# Shaping a nanobody against a nuclear transport factor 2 family protein

The target is a nuclear transport factor 2 family protein from Actinomycetes.

Target sequence: MTFTLSELADRAEIEDALHAYAQAQDQDKWQLFDRVFSGDSVIELKGLPVPPLNAEAMRGFLQDFNRTRVTGQHLITNTLIELNGDEARSVSEVFHLTLQTTEQEGVLKRSRGGSLYADAWSRTEDGWRITHRVVTQKHLDESEVEYSPELLQTISAGAGIDWFTVDLKNGGLA

Starting nanobody, numbered sequentially: DVQLQESGGGLVQAGGSLRLSCAASGSSERFPISGWWRQAPGKEREFVARIMGSGSIALADSVKGRFTISIDSAENTLALQMNRLKPEDTAVYYCFAVSKSVYWGQGTQVTVSS

Predicted starting complex, target first:
């Protein structure tokens, strides 16, 4: 199969947006989040006892979760993309690991899991945006772990990537 | 272990009010989302309300204008104020809290007589 240059550009922009979503929460770089979803987007969190969220509610949920996060990773992998003019669909496998504080100093709650993101996209004047996301949790393992004070001092909640900013309007790093 | 405990259920006449509360024990974990579902006899569970740590609220259409969900910061408890109750509000009410996992209470009975 041979992709056109236009198709390669569309695929690259969609992949950048998927990665920007993950980096926004993992690095607390919330300007990246603001460029991922359309204004009327719908996000379904399958298995959670809540109705679908809009992007603002989803942002607030993730930011609140991050208040106790020591560090975290979300790895967007195995993405398949179907382009259809100004519309697209994608599915991604997502692995995550997060460490949250507990009441006991030196004891962290470790969450490891995997999920599927099924996304519908539209091309807008500002670039590709997700219009509908369905998140399906495939597995989740939670446990408590003890870290030495020395290891805790070396763990970073985020990279503090002040030397670059992602601008999704341009389809990449600015 | 996180445990959720509901309180405030009971019998009330139509048009009356009840206030349900839900307290968490076994962790100081703050929950990004919490709320209420209910199940009437012979029916499937249905969503009632949820509130986020950001303050964002969603209510089922059937209870809008009558029910209010809140977090009491002084008590650190989830509350559901139910006004102008109707017989069709009769159900077992379950609180829930969400982090990476979902936690449920055991439920409290609300009975609205005509």
């Amino acid at each position: 199969m041979t992709f056109t240059l236009s198709e390669l550009a569309d695929r690259a922009e969609i992949e950048d947006a998927l990665h920007a979503y993950a980096q926004a929460q993992d690095q607390d770089k919330w300007q990246l989040f603001d460029r991922v979803f359309s204004g009327d987007s719908v996000i379904e969190l399958k298995g959670l006892p809540v109705p679908p969220l809009n992007a603002e509610a989803m942002r607030g949920f993730l930011q609140d979760f991050n208040r106790t996060r020591v560090t975290g990773q979300h790895l967007i992998t195995n993405t398949l993309i179907e382009l259809n003019g100004d519309e697209a669909r994608s599915v991604s496998e997502v692995f995550h690991l997060t460490l949250q504080t507990t009441e006991q100093e030196g004891v962290l709650k470790r969450s490891r899991g995997g999920s599927l993101y099924a996304d519908a996209w539209s091309r807008t004047e500002d670039g590709w945006r997700i219009t509908h996301r369905v998140v399906t949790q495939k597995h989740l393992d939670e446990s408590e772990v003890e870290y030495s004070p020395e290891l805790l001092q070396t763990i970073s909640a985020g990279a503090g990537i002040d030397w670059f900013t992602v601008d999704l309007k341009n389809g990449g790093l600015a | 272990d996180v445990q959720l405990q509901e309180s405030g259920g009971g019998l009330v006449q139509a048009g009356g009010s009840l206030r349900l509360s839900c307290a968490a024990s076994g962790s100081s974990e703050r929950f990004p989302i919490s709320g209420w579902w209910r199940q009437a006899p012979g029916k499937e569970r249905e969503f009632v309300a949820r509130i986020m740590g950001s303050g964002s609220i969603a209510l089922a259409d059937s209870v809008k204008g009558r029910f209010t969900i809140s977090i009491d910061s002084a008590e650190n408890t989830l509350a559901l104020q139910m006004n102008r109750l109707k017989p069709e509000d009769t159900a077992v009410y379950y609180c829930f809290a969400v982090s990476k996992s979902v936690y449920w209470g055991q439920g409290t009975q609300v009975t609205v007589s005509s």

All structures and binding effects here are inferred by computation, not observed in experiments.

## The target's 47–53 loop and neighboring helix

In the starting nanobody, the first parent, R50 rests against target V50, F96 covers target P49 and V50, and S99 grazes target K109. Is predicted binding lower or higher after R50T+F96Q+S99T?

Result: Much lower. The mutant cannot be placed reliably on the target. Lost packing around target V50 is a plausible cause, though no swap is tested alone.

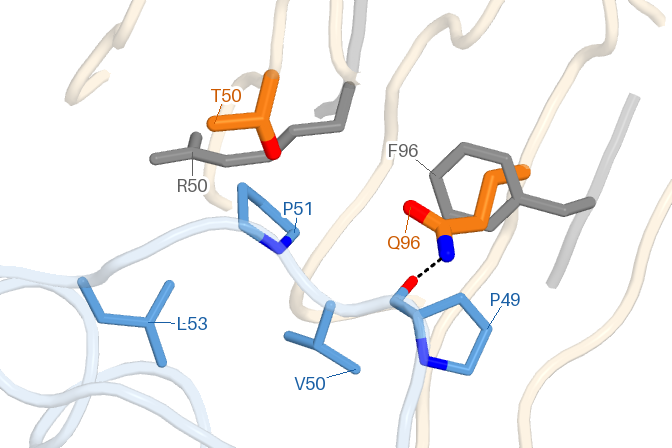
F96Q and R50T near target P49, V50 and P51, with old side chains gray, new ones orange and target residues blue. The close-ups each come from a single predicted structure, whose polar contacts are dashed; the discussion ignores those that don't recur across predictions.

Binder M52, in CDR2, lies against target L53 and A57. Is M52F predicted to bind at least as well as the parent?

Result: No, it falls far short. No dependable complex emerges, suggesting that a rigid ring fits poorly where flexible methionine can adapt.

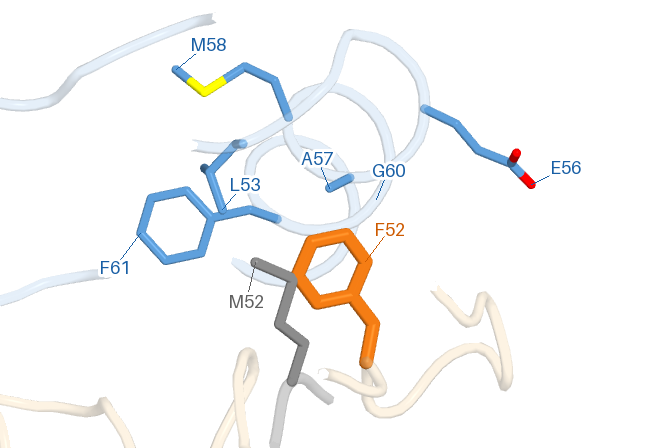
M52F beside target L53, A57 and F61.

Binder A58 skims target P51, F96 covers target P49 and V50, and V102 meets target P49. Should we expect A58L+F96L+V102G to leave binding intact or change it?

Result: Leave it about intact, and the parent stays. L58 packs against target P51, L96 keeps target P49, and G102 only brushes target L48. Binder V98 shifts from target P49 to V50, while binder R50 and M52 lose some packing. Gains may offset losses.

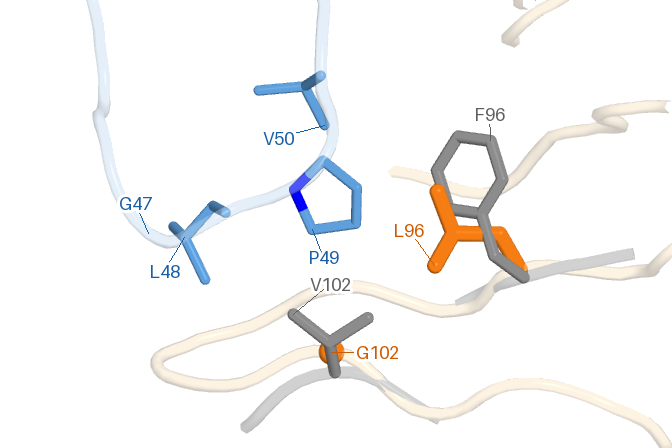
F96L and V102G along target G47 to V50.

Binder P32, in CDR1, nestles against target F61, D64 and F65. Does P32G reduce predicted affinity?

Result: Yes, sharply, and the binding geometry becomes uncertain. Glycine removes proline's nonpolar ring and frees the backbone, so both packing and loop shape probably suffer.

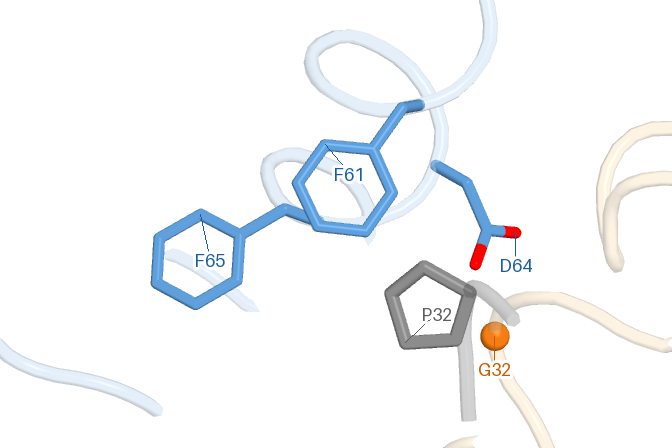
P32G beside target F61, D64 and F65.

## CDR3 between the target's loop and strands

Binder V98 touches target L48 and P49, K100 reaches target F65, S111 and E142, and V102 meets target P49. Does V98F+K100N+V102I sacrifice computed binding strength?

Result: No, strength improves, and this mutant becomes the parent. F98 leans on target L48, N100 packs against target L140 and E142 with a hydrogen bond to the latter, and I102 spans target L48 and P49. Fuller nonpolar cover and a well-placed amide may both contribute.

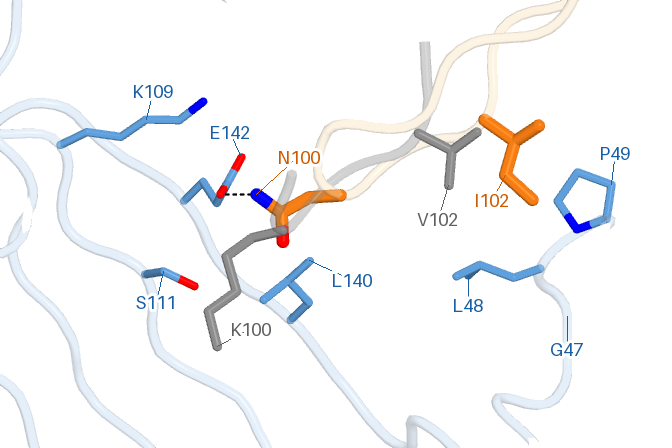
K100N and V102I with target L48, P49, L140 and E142.

Binder F96 covers target P49 and V50, S99 has no lasting contact, and I102 spans target L48 and P49. Does modelled binding go down after F96L+S99I+I102V?

Result: Yes, a long way, with no trustworthy structure to show why. L96 and V102 each appear in earlier designs without such a collapse, so suspicion falls on S99I or on the combination in this parent.

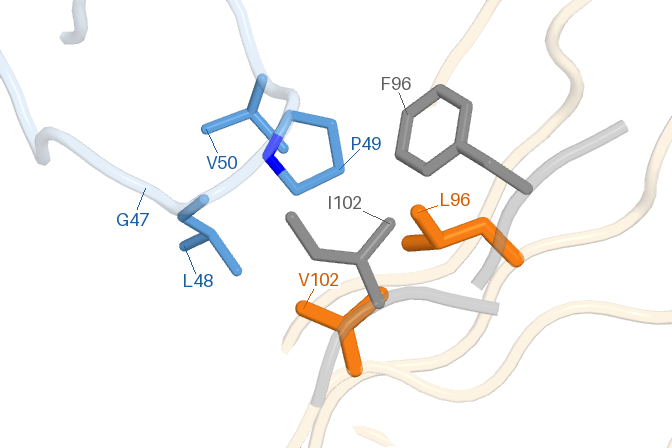
I102V and F96L near target L48, P49 and V50.

Binder S54 touches target G60, F98 leans on target L48, and N100 engages target L140 and E142. Is predicted binding lower or higher after S54N+F98V+N100K?

Result: Lower. N54 still touches target G60, V98 and K100 resume their original contacts, and binder R30 gains packing against target R67. The hydrogen bond from position 100 is gone. This hints that F98, N100 or both matter, although S54N could share the blame.

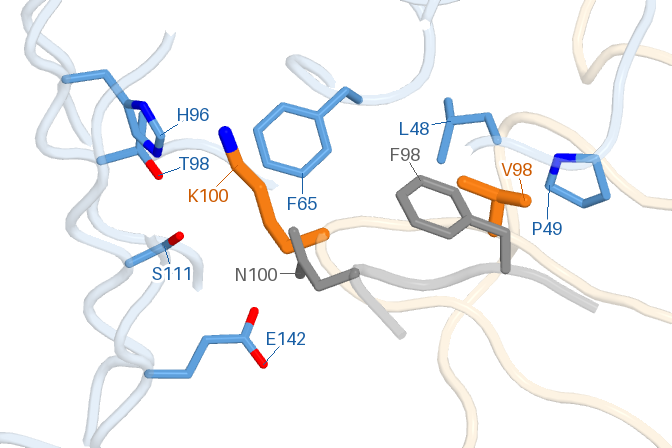
N100K and F98V with target L48, P49, F65, S111 and E142.

## The helix edge and the polar rim

Binder S56 lies just within reach of target A57. Does S56D at least match the parent's predicted binding?

Result: Yes, it surpasses it and becomes the parent. D56 sits more firmly against target A57. That closer fit may explain the gain, as no salt bridge appears for the new charge.

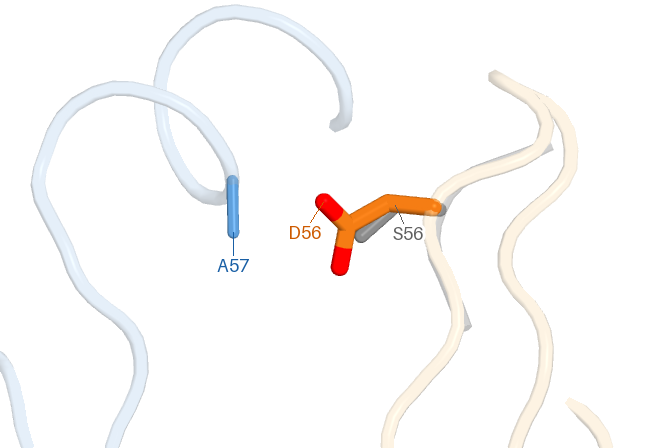
S56D beside target A57.

Binder E29 forms a salt bridge with target K109, while S54 and D56 meet target G60 and A57, respectively. Should we expect E29K+S54A+D56S to preserve binding or change it?

Result: Change it, much for the worse. K29 and A54 hold no stable contact, and S56 only grazes target A57. Putting lysine opposite lysine probably adds to the cost of undoing S56D.

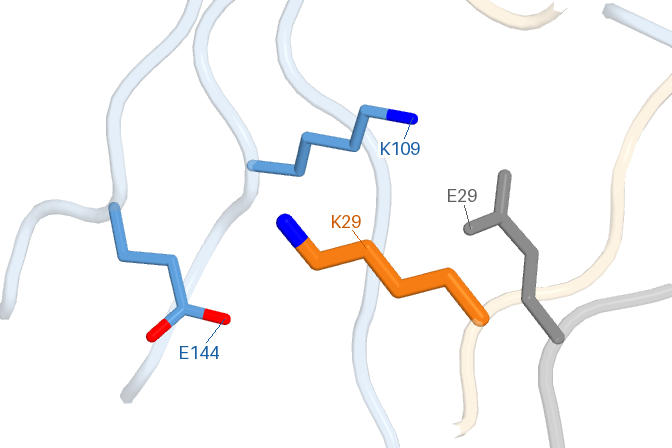
E29K near target K109 and E144.

## Around target L48 and P49

Binder I102 spans target L48 and P49. Does I102A reduce computed affinity?

Result: Yes, it does. A102 keeps target P49 but loses L48, and packing rearranges elsewhere, with binder R50 moving from target V50 to P51. Alanine seems too short to cover this part of the loop.

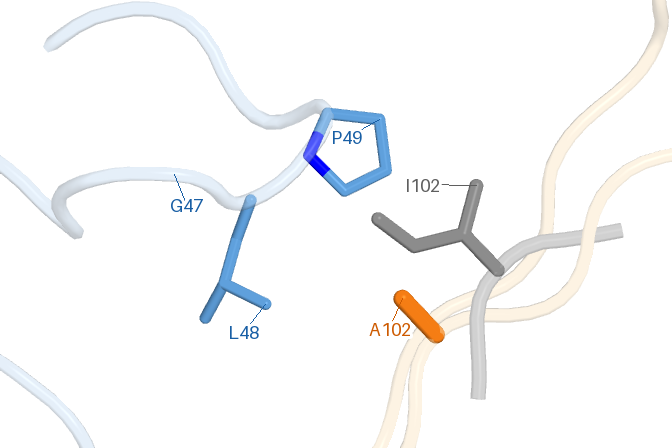
I102A beside target G47, L48 and P49.

Binder S28 and G53 lightly brush target E103 and D64, respectively, and I102 covers target L48 and P49. Does S28V+G53S+I102L give up predicted binding strength?

Result: Yes, strength is lost. V28 packs against target E103, and binder S53 and S101 gain hydrogen bonds to target D64 and E142. Yet L102 misses target L48, and binder D56 leaves target A57. Isoleucine's shape may suit the loop better than leucine's, though that swap is not isolated.

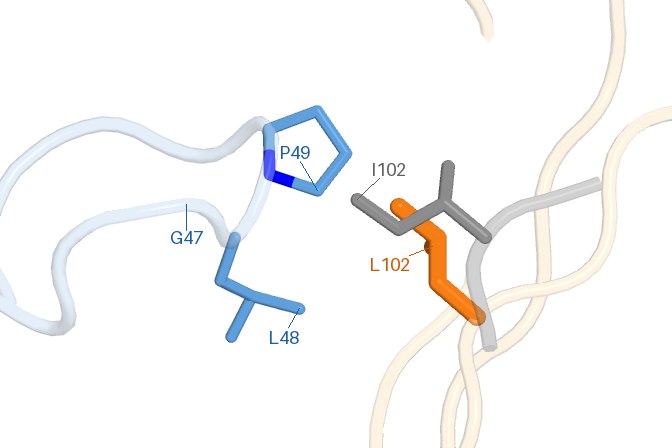
I102L beside target G47, L48 and P49.

## The nonpolar patch at target F61

Binder I33 rests on target F61. Does modelled binding drop after I33W?

Result: Yes, steeply. W33 reaches target L45, V50 and L53 as well as F61, so the contacts alone do not explain the loss. The bulky ring may crowd the interface.

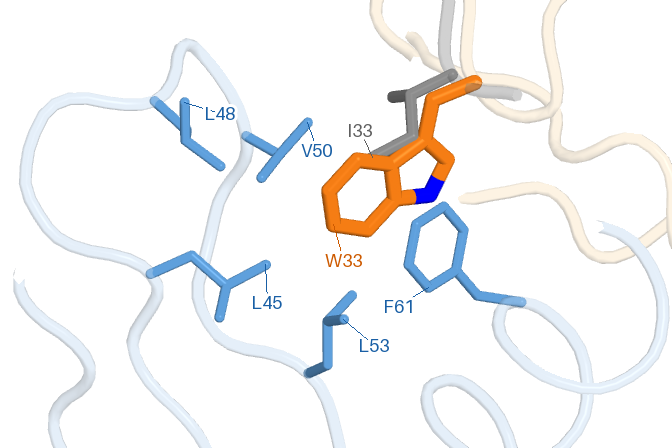
I33W among target L45, V50, L53 and F61.

Binder S28 skims target E103, I33 rests on target F61, and D56 meets target A57. Is predicted binding lower or higher after S28Y+I33F+D56Y?

Result: Lower. Y28 finds no steady partner, F33 spreads over target L45, L48, V50, L53 and F61, and Y56 hydrogen-bonds to target E56. CDR1 gains backbone hydrogen bonds but loses the salt bridges from E29 to target K109 and from R30 to target D64. A ring at position 33 may displace CDR1, and losing D56 may also hurt.

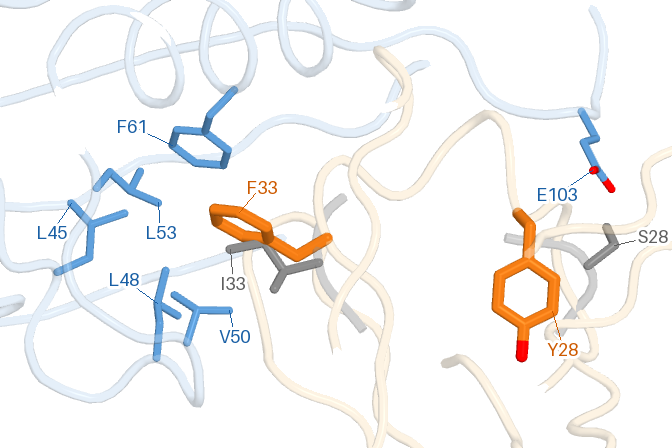
I33F and S28Y with target L48, V50, F61 and E103.

Binder M52 now lies against target L53 and F61, with S54 on target G60 and D56 on target A57. Is M52F+S54D+D56E expected to bind at least as well as the parent?

Result: No, it falls far below. F52 touches target L53, A57 and F61, but D54 and E56 make only glancing contact with the helix. Since M52F alone is very costly in the starting design, it is a likely contributor.

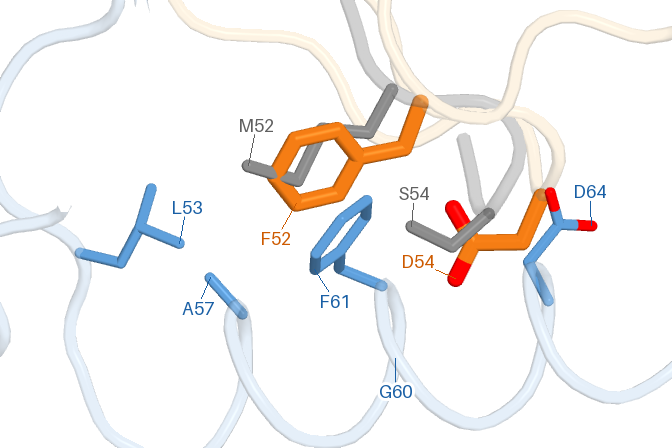
M52F and S54D near target L53, A57, G60, F61 and D64.

## The flanks at target K109, E142 and D64

Binder E29 pairs with target K109, N100 hydrogen-bonds to target E142, and I102 spans target L48 and P49. Should we expect E29L+N100L+I102F to leave binding intact or alter it?

Result: Alter it, greatly for the worse. L29 disengages, L100 packs against target F65 and L140, and F102 keeps only target P49. Binder S101 gains a hydrogen bond to target E142, but CDR2 packing loosens. Leucines cannot reproduce the lost polar pairings, which probably accounts for part of the decline.

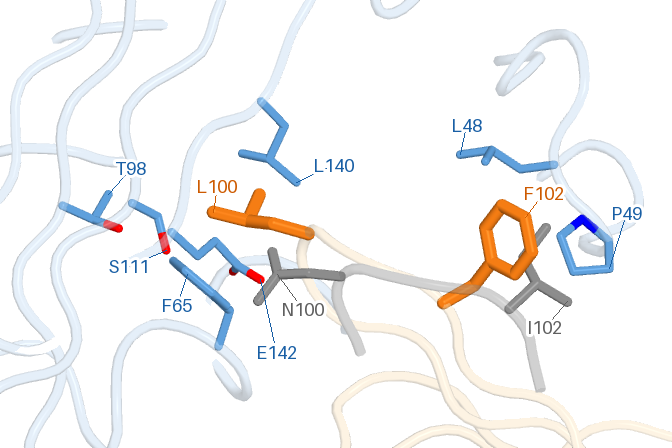
N100L and I102F with target L48, P49, F65, L140 and E142.

Binder R30 forms a salt bridge with target D64 while lying near the like-charged target R67. Binder R50 rests on target V50, and D56 on target A57. Does R30G+R50N+D56E reduce predicted affinity?

Result: Yes, severely. G30 loses contact and N50 scarcely reaches target V50 and P51, although E56 holds target A57. The salt bridge from binder E29 also disappears. Any relief from repulsion seems outweighed by lost charge pairing and packing.

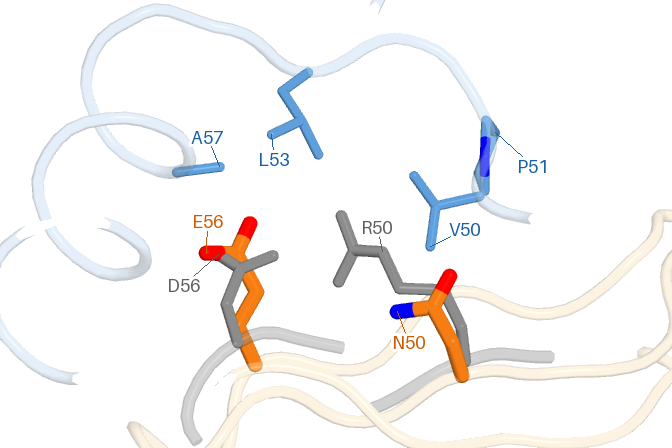
R50N and D56E near target V50, P51 and A57.

## The whole interface

The best design carries S56D+V98F+K100N+V102I and is predicted to bind far better than the starting nanobody.

Final sequence: DVQLQESGGGLVQAGGSLRLSCAASGSSERFPISGWWRQAPGKEREFVARIMGSGDIALADSVKGRFTISIDSAENTLALQMNRLKPEDTAVYYCFAFSNSIYWGQGTQVTVSS

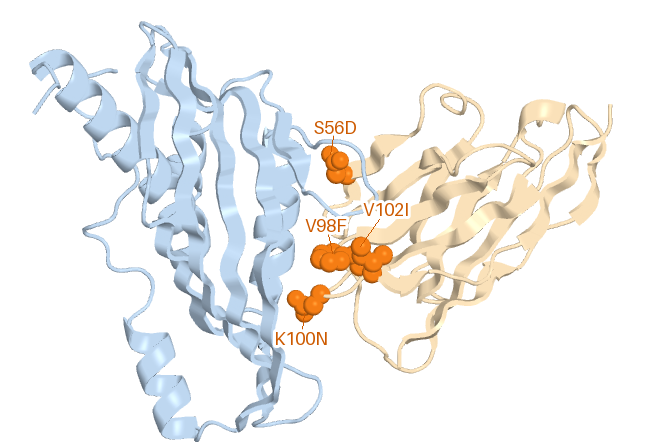
The final complex, with the target pale blue, the binder pale orange and side chains that differ from the start as orange spheres.

What does this target want from a binder? The predictions favor nonpolar cover over target L48 to P51, supplied by binder W37, F47, F96, F98, I102, W104 and the long side chain of R50. At position 102, isoleucine reaches target L48 where alanine, leucine and phenylalanine do not. Around target F61, they favor moderately sized nonpolar side chains: binder P32, I33 and M52.

At the edges, the favored design pairs binder E29 with target K109, R30 with target D64 and N100 with target E142, and sets D56 against target A57.

The predictions argue against glycine at binder position 32, aromatic rings at 33 or 52 and alanine at 102. Less directly, through combined swaps, they also discourage shortening R50 or removing the polar partners. Fit appears to matter more than simply touching more of the target.